The target is large ribosomal subunit protein uL23, from the TACK group.

Target sequence: MRPEDAIRVIKRPLVTEKTYDPIEKQNKITFIVKEKANKKQIADAIETLYEVEVQSVNTARTVYGKKAYVKLAPASSAADLGSRLGLV

Starting nanobody, numbered sequentially along its chain: QLQLVETGGGLVKPGGSLRLSCVVSGFGGVMLWNAWVRQAPGKELEWVSDIGQRRGHIYYADSVKGRFTISTDNAKNTLYLQMSSLKPEDTAVYYCARLVSDSGLYYVYWGQGTQVTVSS

Predicted starting complex, target first:
Amino acid sequence: MRPEDAIRVIKRPLVTEKTYDPIEKQNKITFIVKEKANKKQIADAIETLYEVEVQSVNTARTVYGKKAYVKLAPASSAADLGSRLGLV
Amino acid sequence: QLQLVETGGGLVKPGGSLRLSCVVSGFGGVMLWNAWVRQAPGKELEWVSDIGQRRGHIYYADSVKGRFTISTDNAKNTLYLQMSSLKPEDTAVYYCARLVSDSGLYYVYWGQGTQVTVSS
């Protein structure tokens, strides 16, 4: 996947009271993603865009958009990524 | 404010070589990807090559694989494109483009472009 395609899949990180602690405690970051994106496309986009390894993706559809809960592989740090993105 | 300045374009004969440079200054946020994008006369933009800022993962368009080499010098905030075995179809304006994340939003910054003309 190309970076220009990846930014069409991953719209923005989502930081709320509920998604903040998992960054450090569970190695997870939450993103708002394209509605029709599947877990594979989301994982590929995150790996392409941020040059990290994704362990798993869980998604939830909400009235306000599609959320992706992205757990990074142990070799990658969600805390480091969050810091680079200005989330923590 | 972020400024991107391309240099190294020019007129070259088929089979020749050029090295493009792009210097960035004044940036804020986090640079994620560095790219060369070209536009031939009357054509849409073509993403020629990308390089990741963090780990240096590289992409080349099929049309330039084996002939073009992208690289960075992070100490000088400079992006390079080494072009070899140039063909008339490589004639285009070449833009430096950089993907930046700032406060969780994505921005693509563009230089003014440098002309590359491949002609006998």

All structures and binding effects here are computed rather than measured, so they may be mistaken.

The binder's D50, in CDR2, forms a salt bridge with target R2, rests against P3 and lies near the like-charged E4. Is D50->E an upgrade over the starting design? No, it is a predicted downgrade, so the start remains our working design. The variant has no reliable pose, but its extra methylene may fit poorly here.

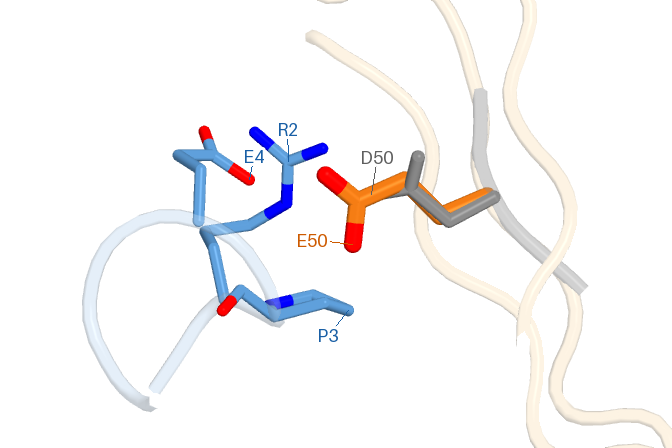
D50->E laid onto the earlier pose, with the old side chain gray, the new one orange and target R2, P3 and E4 blue. Throughout, dashed lines are the polar contacts of just the one model drawn; the text counts only contacts that most of the models share.

The binder's R55 hydrogen-bonds with target E51, while its L99, in CDR3, touches target I7. Does R55->Y/L99->I make the binder stick better? No, predicted binding gets worse. With two swaps and no trustworthy structure, we cannot blame either alone.

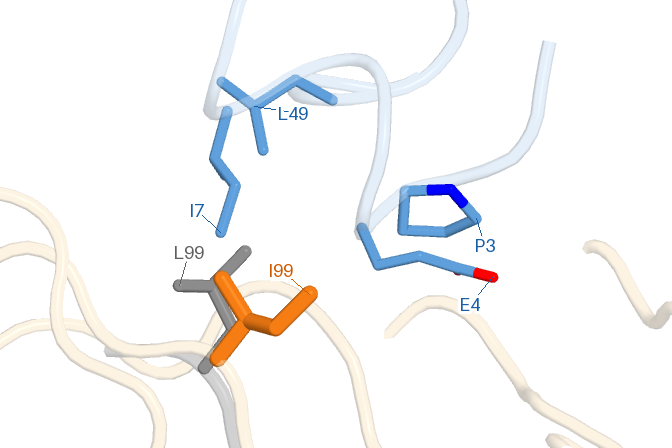
L99->I with target P3, E4, I7 and L49.

S101, in CDR3, only grazes target L85. Would you expect S101->P to loosen the binder's hold? Yes, the modelled hold loosens. The new contacts are uncertain, though proline restricts the backbone and may distort the loop.

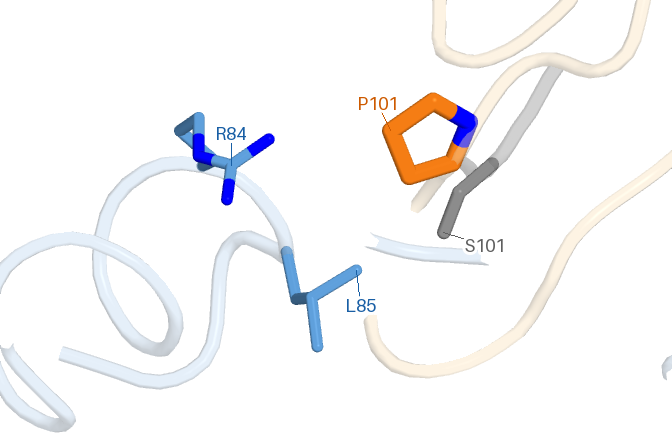
S101->P with target R84 and L85.

Y59, in CDR2, lies against target R2. How would Y59->E change the interaction? It is predicted to weaken it. An acid beside arginine sounds attractive, yet no dependable pose emerges; perhaps the ring's broad surface matters more than an opposite charge.

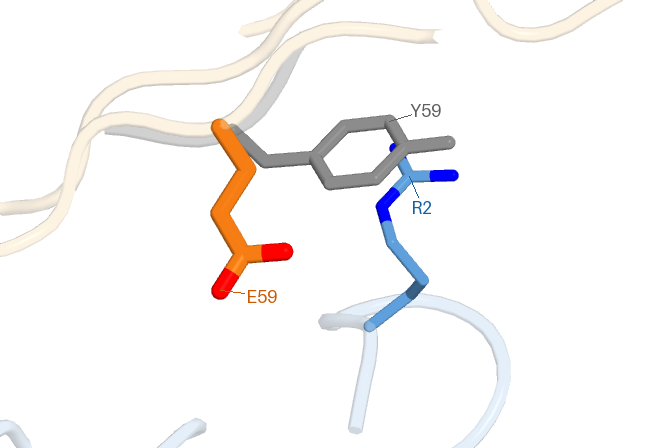
Y59->E laid onto the earlier pose, with target R2.

W33, in CDR1, presses against target P3, T48 and L49 and hydrogen-bonds to the backbone of the last two. What is your call on W33->L: keep, cut or indifferent? Cut, since computed binding worsens. The pose is unresolved, but leucine lacks both tryptophan's wide ring and its hydrogen-bond donor, which probably explains the loss.

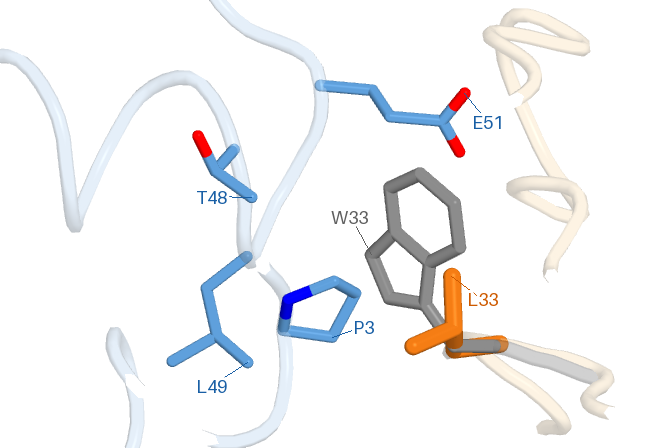
W33->L laid onto the earlier pose, with target P3, T48, L49 and E51.

Back in CDR3, L99 meets target I7 and S101 brushes target L85. Is L99->H/S101->G a step up from the working design? No, it is a predicted step down, with no clear pose. Histidine may be too polar for that spot, or glycine may make the loop too flexible.

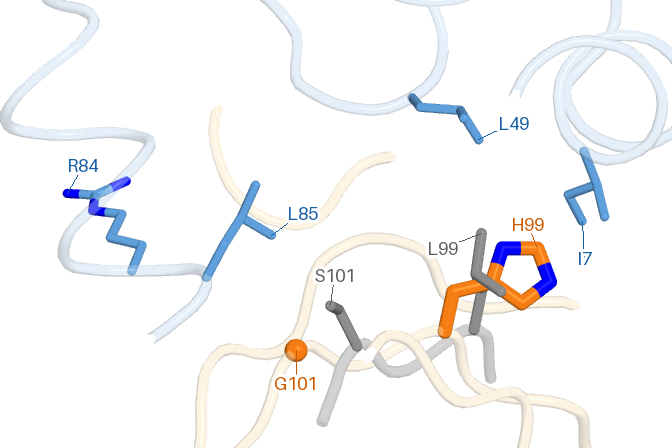
L99->H/S101->G with target I7, L49, R84 and L85.

S103, also in CDR3, scarcely reaches target L85. Does S103->T improve binding? No, predicted binding stays roughly where it was, and we retain serine. Threonine makes no lasting contact, so its added methyl apparently has little to work with.

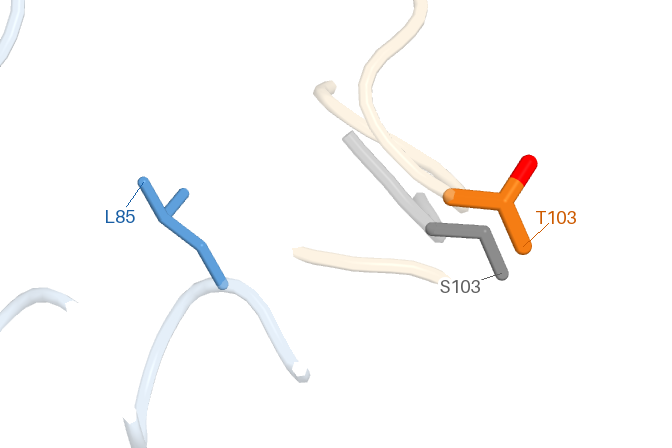
S103->T with target L85.

H57, in CDR2, leans on target E51 and hydrogen-bonds to it through the binder's backbone. Would H57->R loosen the hold? No, the computed hold is about the same, and histidine stays. Arginine preserves the backbone bond and trades the packing for a hydrogen bond to the backbone of target E47, plausibly an even exchange.

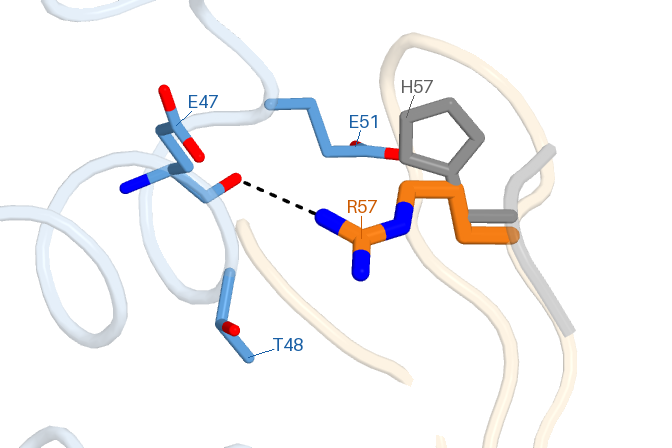
H57->R with target E47, T48 and E51.

Return to the binder's Y59, lying against target R2. What would Y59->T do to the interaction? It is expected to weaken it. We have no firm pose, but threonine also carries a hydroxyl, which suggests that tyrosine's ring or reach is what counts.

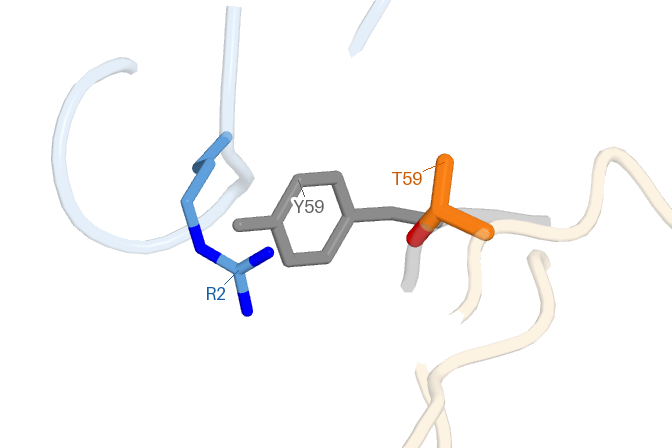
Y59->T with target R2.

The binder's S101 still makes only glancing contact with target L85. Should we keep S101->Y, cut it or be indifferent? Keep it: predicted binding improves greatly, and this becomes the working design. Tyrosine settles against target P13 and L85, probably covering a nonpolar patch that serine, proline and glycine are too small to span.

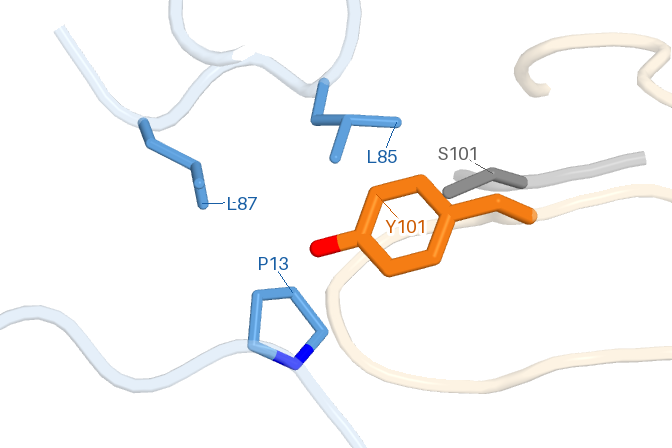
S101->Y with target P13, L85 and L87.

In CDR1, V30 now just skims target R84, while W33 touches target P3, T48, L49 and E51 and makes its two hydrogen bonds. Is V30->Y/W33->P an upgrade? No, it is a large predicted downgrade, without a reliable pose. Losing tryptophan is the likely cause, given the leucine result, though the swap at 30 may contribute.

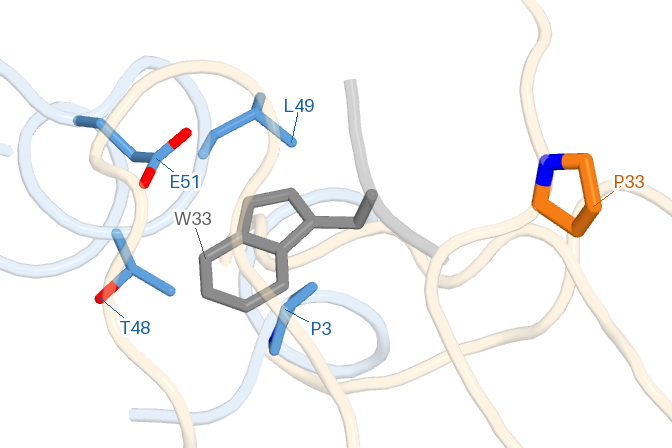
W33->P laid onto the earlier pose, with target P3, T48, L49 and E51.

L32, in CDR1, sits against target L49 and Y50, and the backbone of G56, in CDR2, hydrogen-bonds to target E51. Does L32->Y/G56->H help the binder stick? No, modelled binding is far worse, and the pose is uncertain. Both swaps add bulk, so either could crowd the interface, and the loop may also need glycine's flexibility.

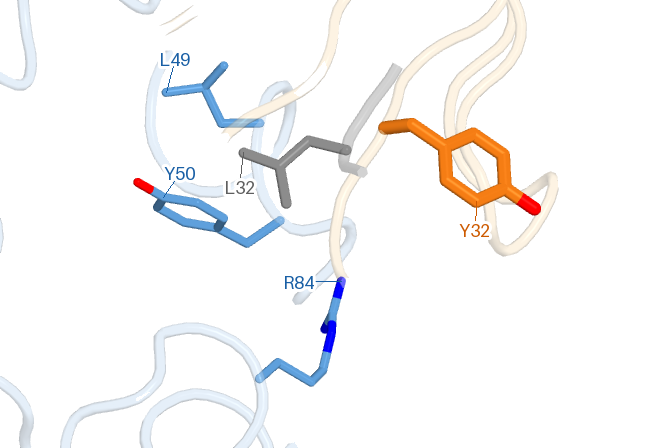
L32->Y with target L49, Y50 and R84.

Y106, in CDR3, contacts target I7, I10, L49 and Y50, with a hydrogen bond to the last. Would you expect Y106->I to loosen the hold? No, it is predicted to tighten it, and the swap joins the working design. Isoleucine touches only target I7 and L49, but hydrogen bonds appear elsewhere: binder W47's backbone to target R2, binder H57 to target E51, and binder Y59 to the backbone of target M1. The smaller side chain may let the whole binder seat better.

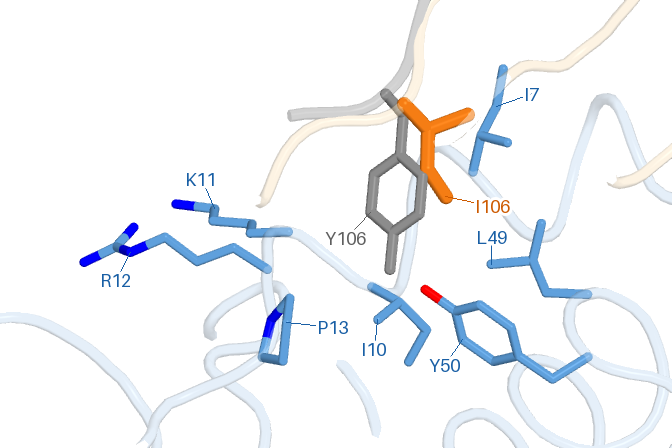
Y106->I with target I7, I10, K11, R12, P13, L49 and Y50.

Q53, in CDR2, now hardly touches target E51. How would Q53->I change the interaction? By prediction, it likely wouldn't, so glutamine stays. Isoleucine makes the same faint contact, suggesting that this side chain contributes little.

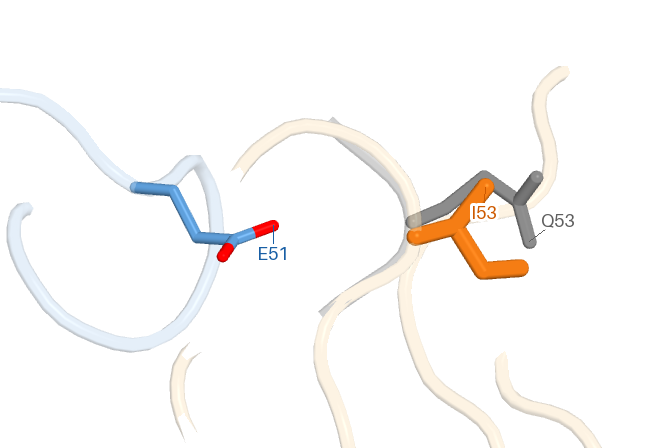
Q53->I with target E51.

The binder's L32 now rests on target Y50 alone. Is L32->K one to keep, cut or shrug at? Cut it, because computed binding falls sharply. No convincing pose is available, but burying a charge where leucine meets an aromatic ring is probably costly.

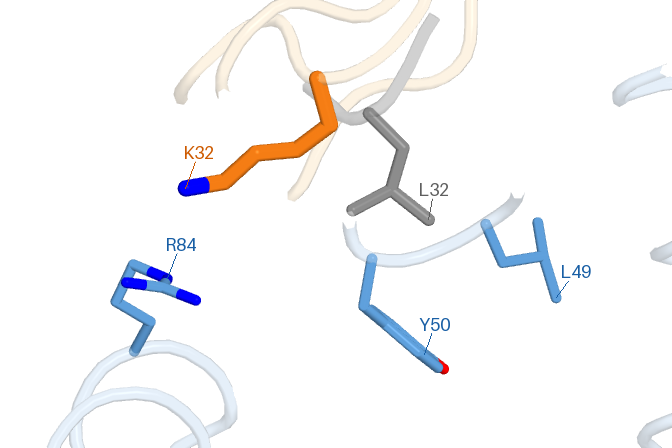
L32->K laid onto the earlier pose, with target L49, Y50 and R84.

M31, in CDR1, has no stable target contact, and V108, in CDR3, only brushes target I7. Is M31->Q/V108->Y an upgrade over the working design? Yes, it is a predicted upgrade, and both swaps carry forward. Binder Y108 lies against target E4 and I7 and hydrogen-bonds to E4's backbone, although binder L99, Y101 and I106 each give up a contact. Since Q31 still makes no steady contact, tyrosine is the likelier contributor, but the pair leaves that unproven.

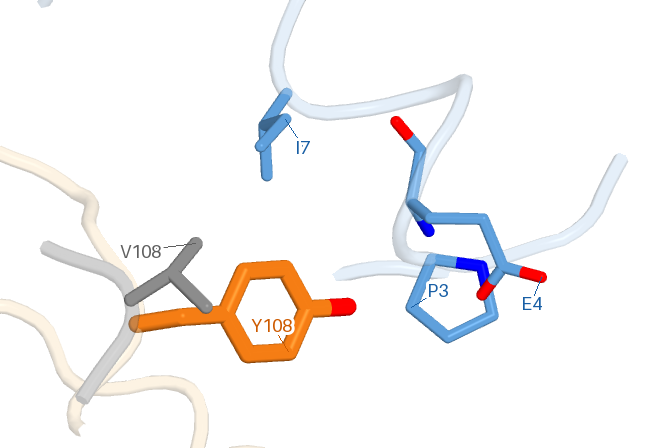
V108->Y with target P3, E4 and I7.

Now take that Y108, with its ring on target E4 and I7 and its hydroxyl bonded to E4's backbone. Does Y108->F make the binder stick better? No, predicted binding becomes much worse. Phenylalanine holds no steady contact, and binder W33, W47 and Y59 each lose a hydrogen bond, though I106 regains target L49. The hydroxyl seems to anchor the ring and help position the wider interface.

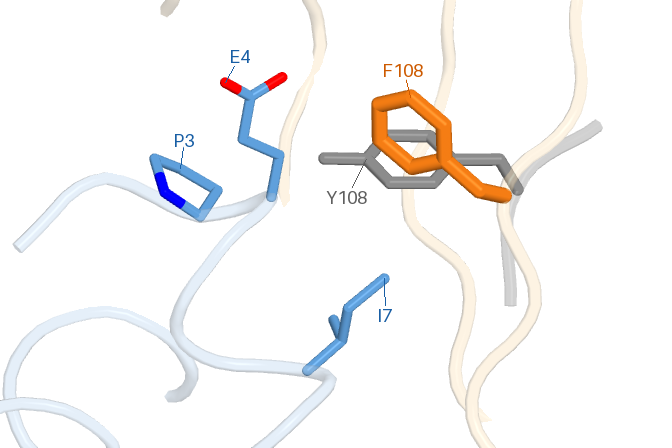
Y108->F with target P3, E4 and I7.

The binder's D50 still pairs with target R2, touches P3 and sits near E4. Would D50->N loosen the hold? No, the modelled hold is essentially unchanged, and aspartate stays. Asparagine loses the salt bridge but keeps target P3 and hydrogen-bonds to E4, while a backbone bond to target R2 shifts from binder W47 to Y60. Replacing repulsion with a hydrogen bond may offset the lost charge pair.

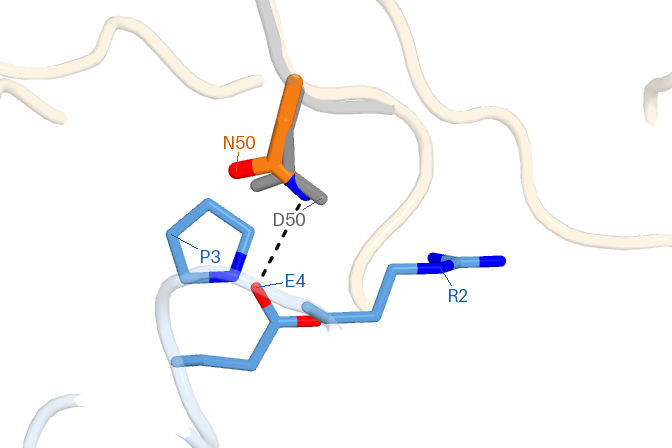
D50->N with target R2, P3 and E4.

With D50 making those same contacts, binder Y59 lies on target R2 and P3 and bonds to the backbone of M1. How would D50->E/Y59->L change the interaction? It is predicted to weaken it. Glutamate retains the salt bridge and target P3, but leucine touches only target R2. Binder W47 loses its backbone bond, while Y101 and I106 regain contacts with target L85 and L49, respectively. Either swap could be responsible, since glutamate at 50 and other replacements at 59 also fare worse alone.

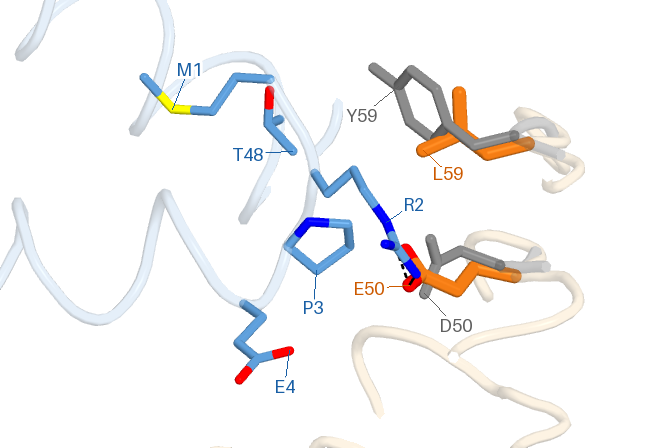
D50->E/Y59->L with target M1, R2, P3, E4 and T48.

The best design overall carries M31->Q/S101->Y/Y106->I/V108->Y and is predicted to bind far better than the start, with a confidently modelled interface.

Final sequence: QLQLVETGGGLVKPGGSLRLSCVVSGFGGVQLWNAWVRQAPGKELEWVSDIGQRRGHIYYADSVKGRFTISTDNAKNTLYLQMSSLKPEDTAVYYCARLVYDSGLIYYYWGQGTQVTVSS

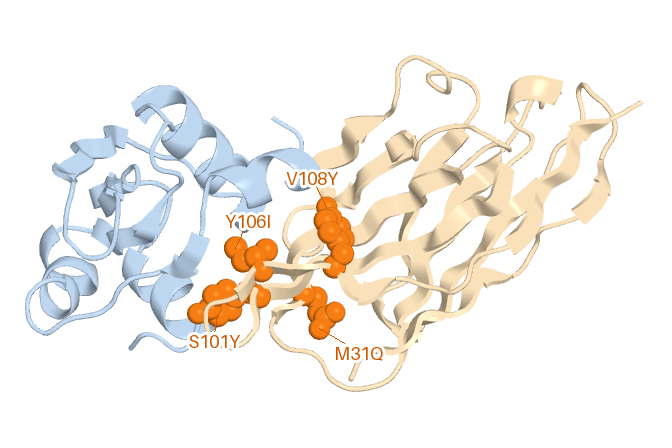
The final complex, with the target pale blue, the binder pale orange and side chains that differ from the start as orange spheres.

So what does this target want from a binder? In CDR3, the predictions favor tyrosine at 101 to cover target P13 and L85, and tyrosine at 108, hydroxyl included, to reach the backbone of target E4. Against target I7 they favor aliphatic side chains, with leucine retained at 99 and isoleucine preferred to tyrosine at 106. In CDR1, they favor leucine at 32 against target Y50 and tryptophan at 33, bonding to the backbone of target T48 and L49.

In CDR2, the modelled backbone from 54 to 57 grips target E51, and tyrosine at 59 covers the start of the target chain. Binder position 50 accepts aspartate or asparagine, so length seems to matter more there than charge, while 53, 57 and 103 tolerate the swaps tried. The predictions argue against removing the rings at 33 and 59, lengthening 50 to glutamate, placing lysine at 32 or proline at 101, and stripping the hydroxyl from 108.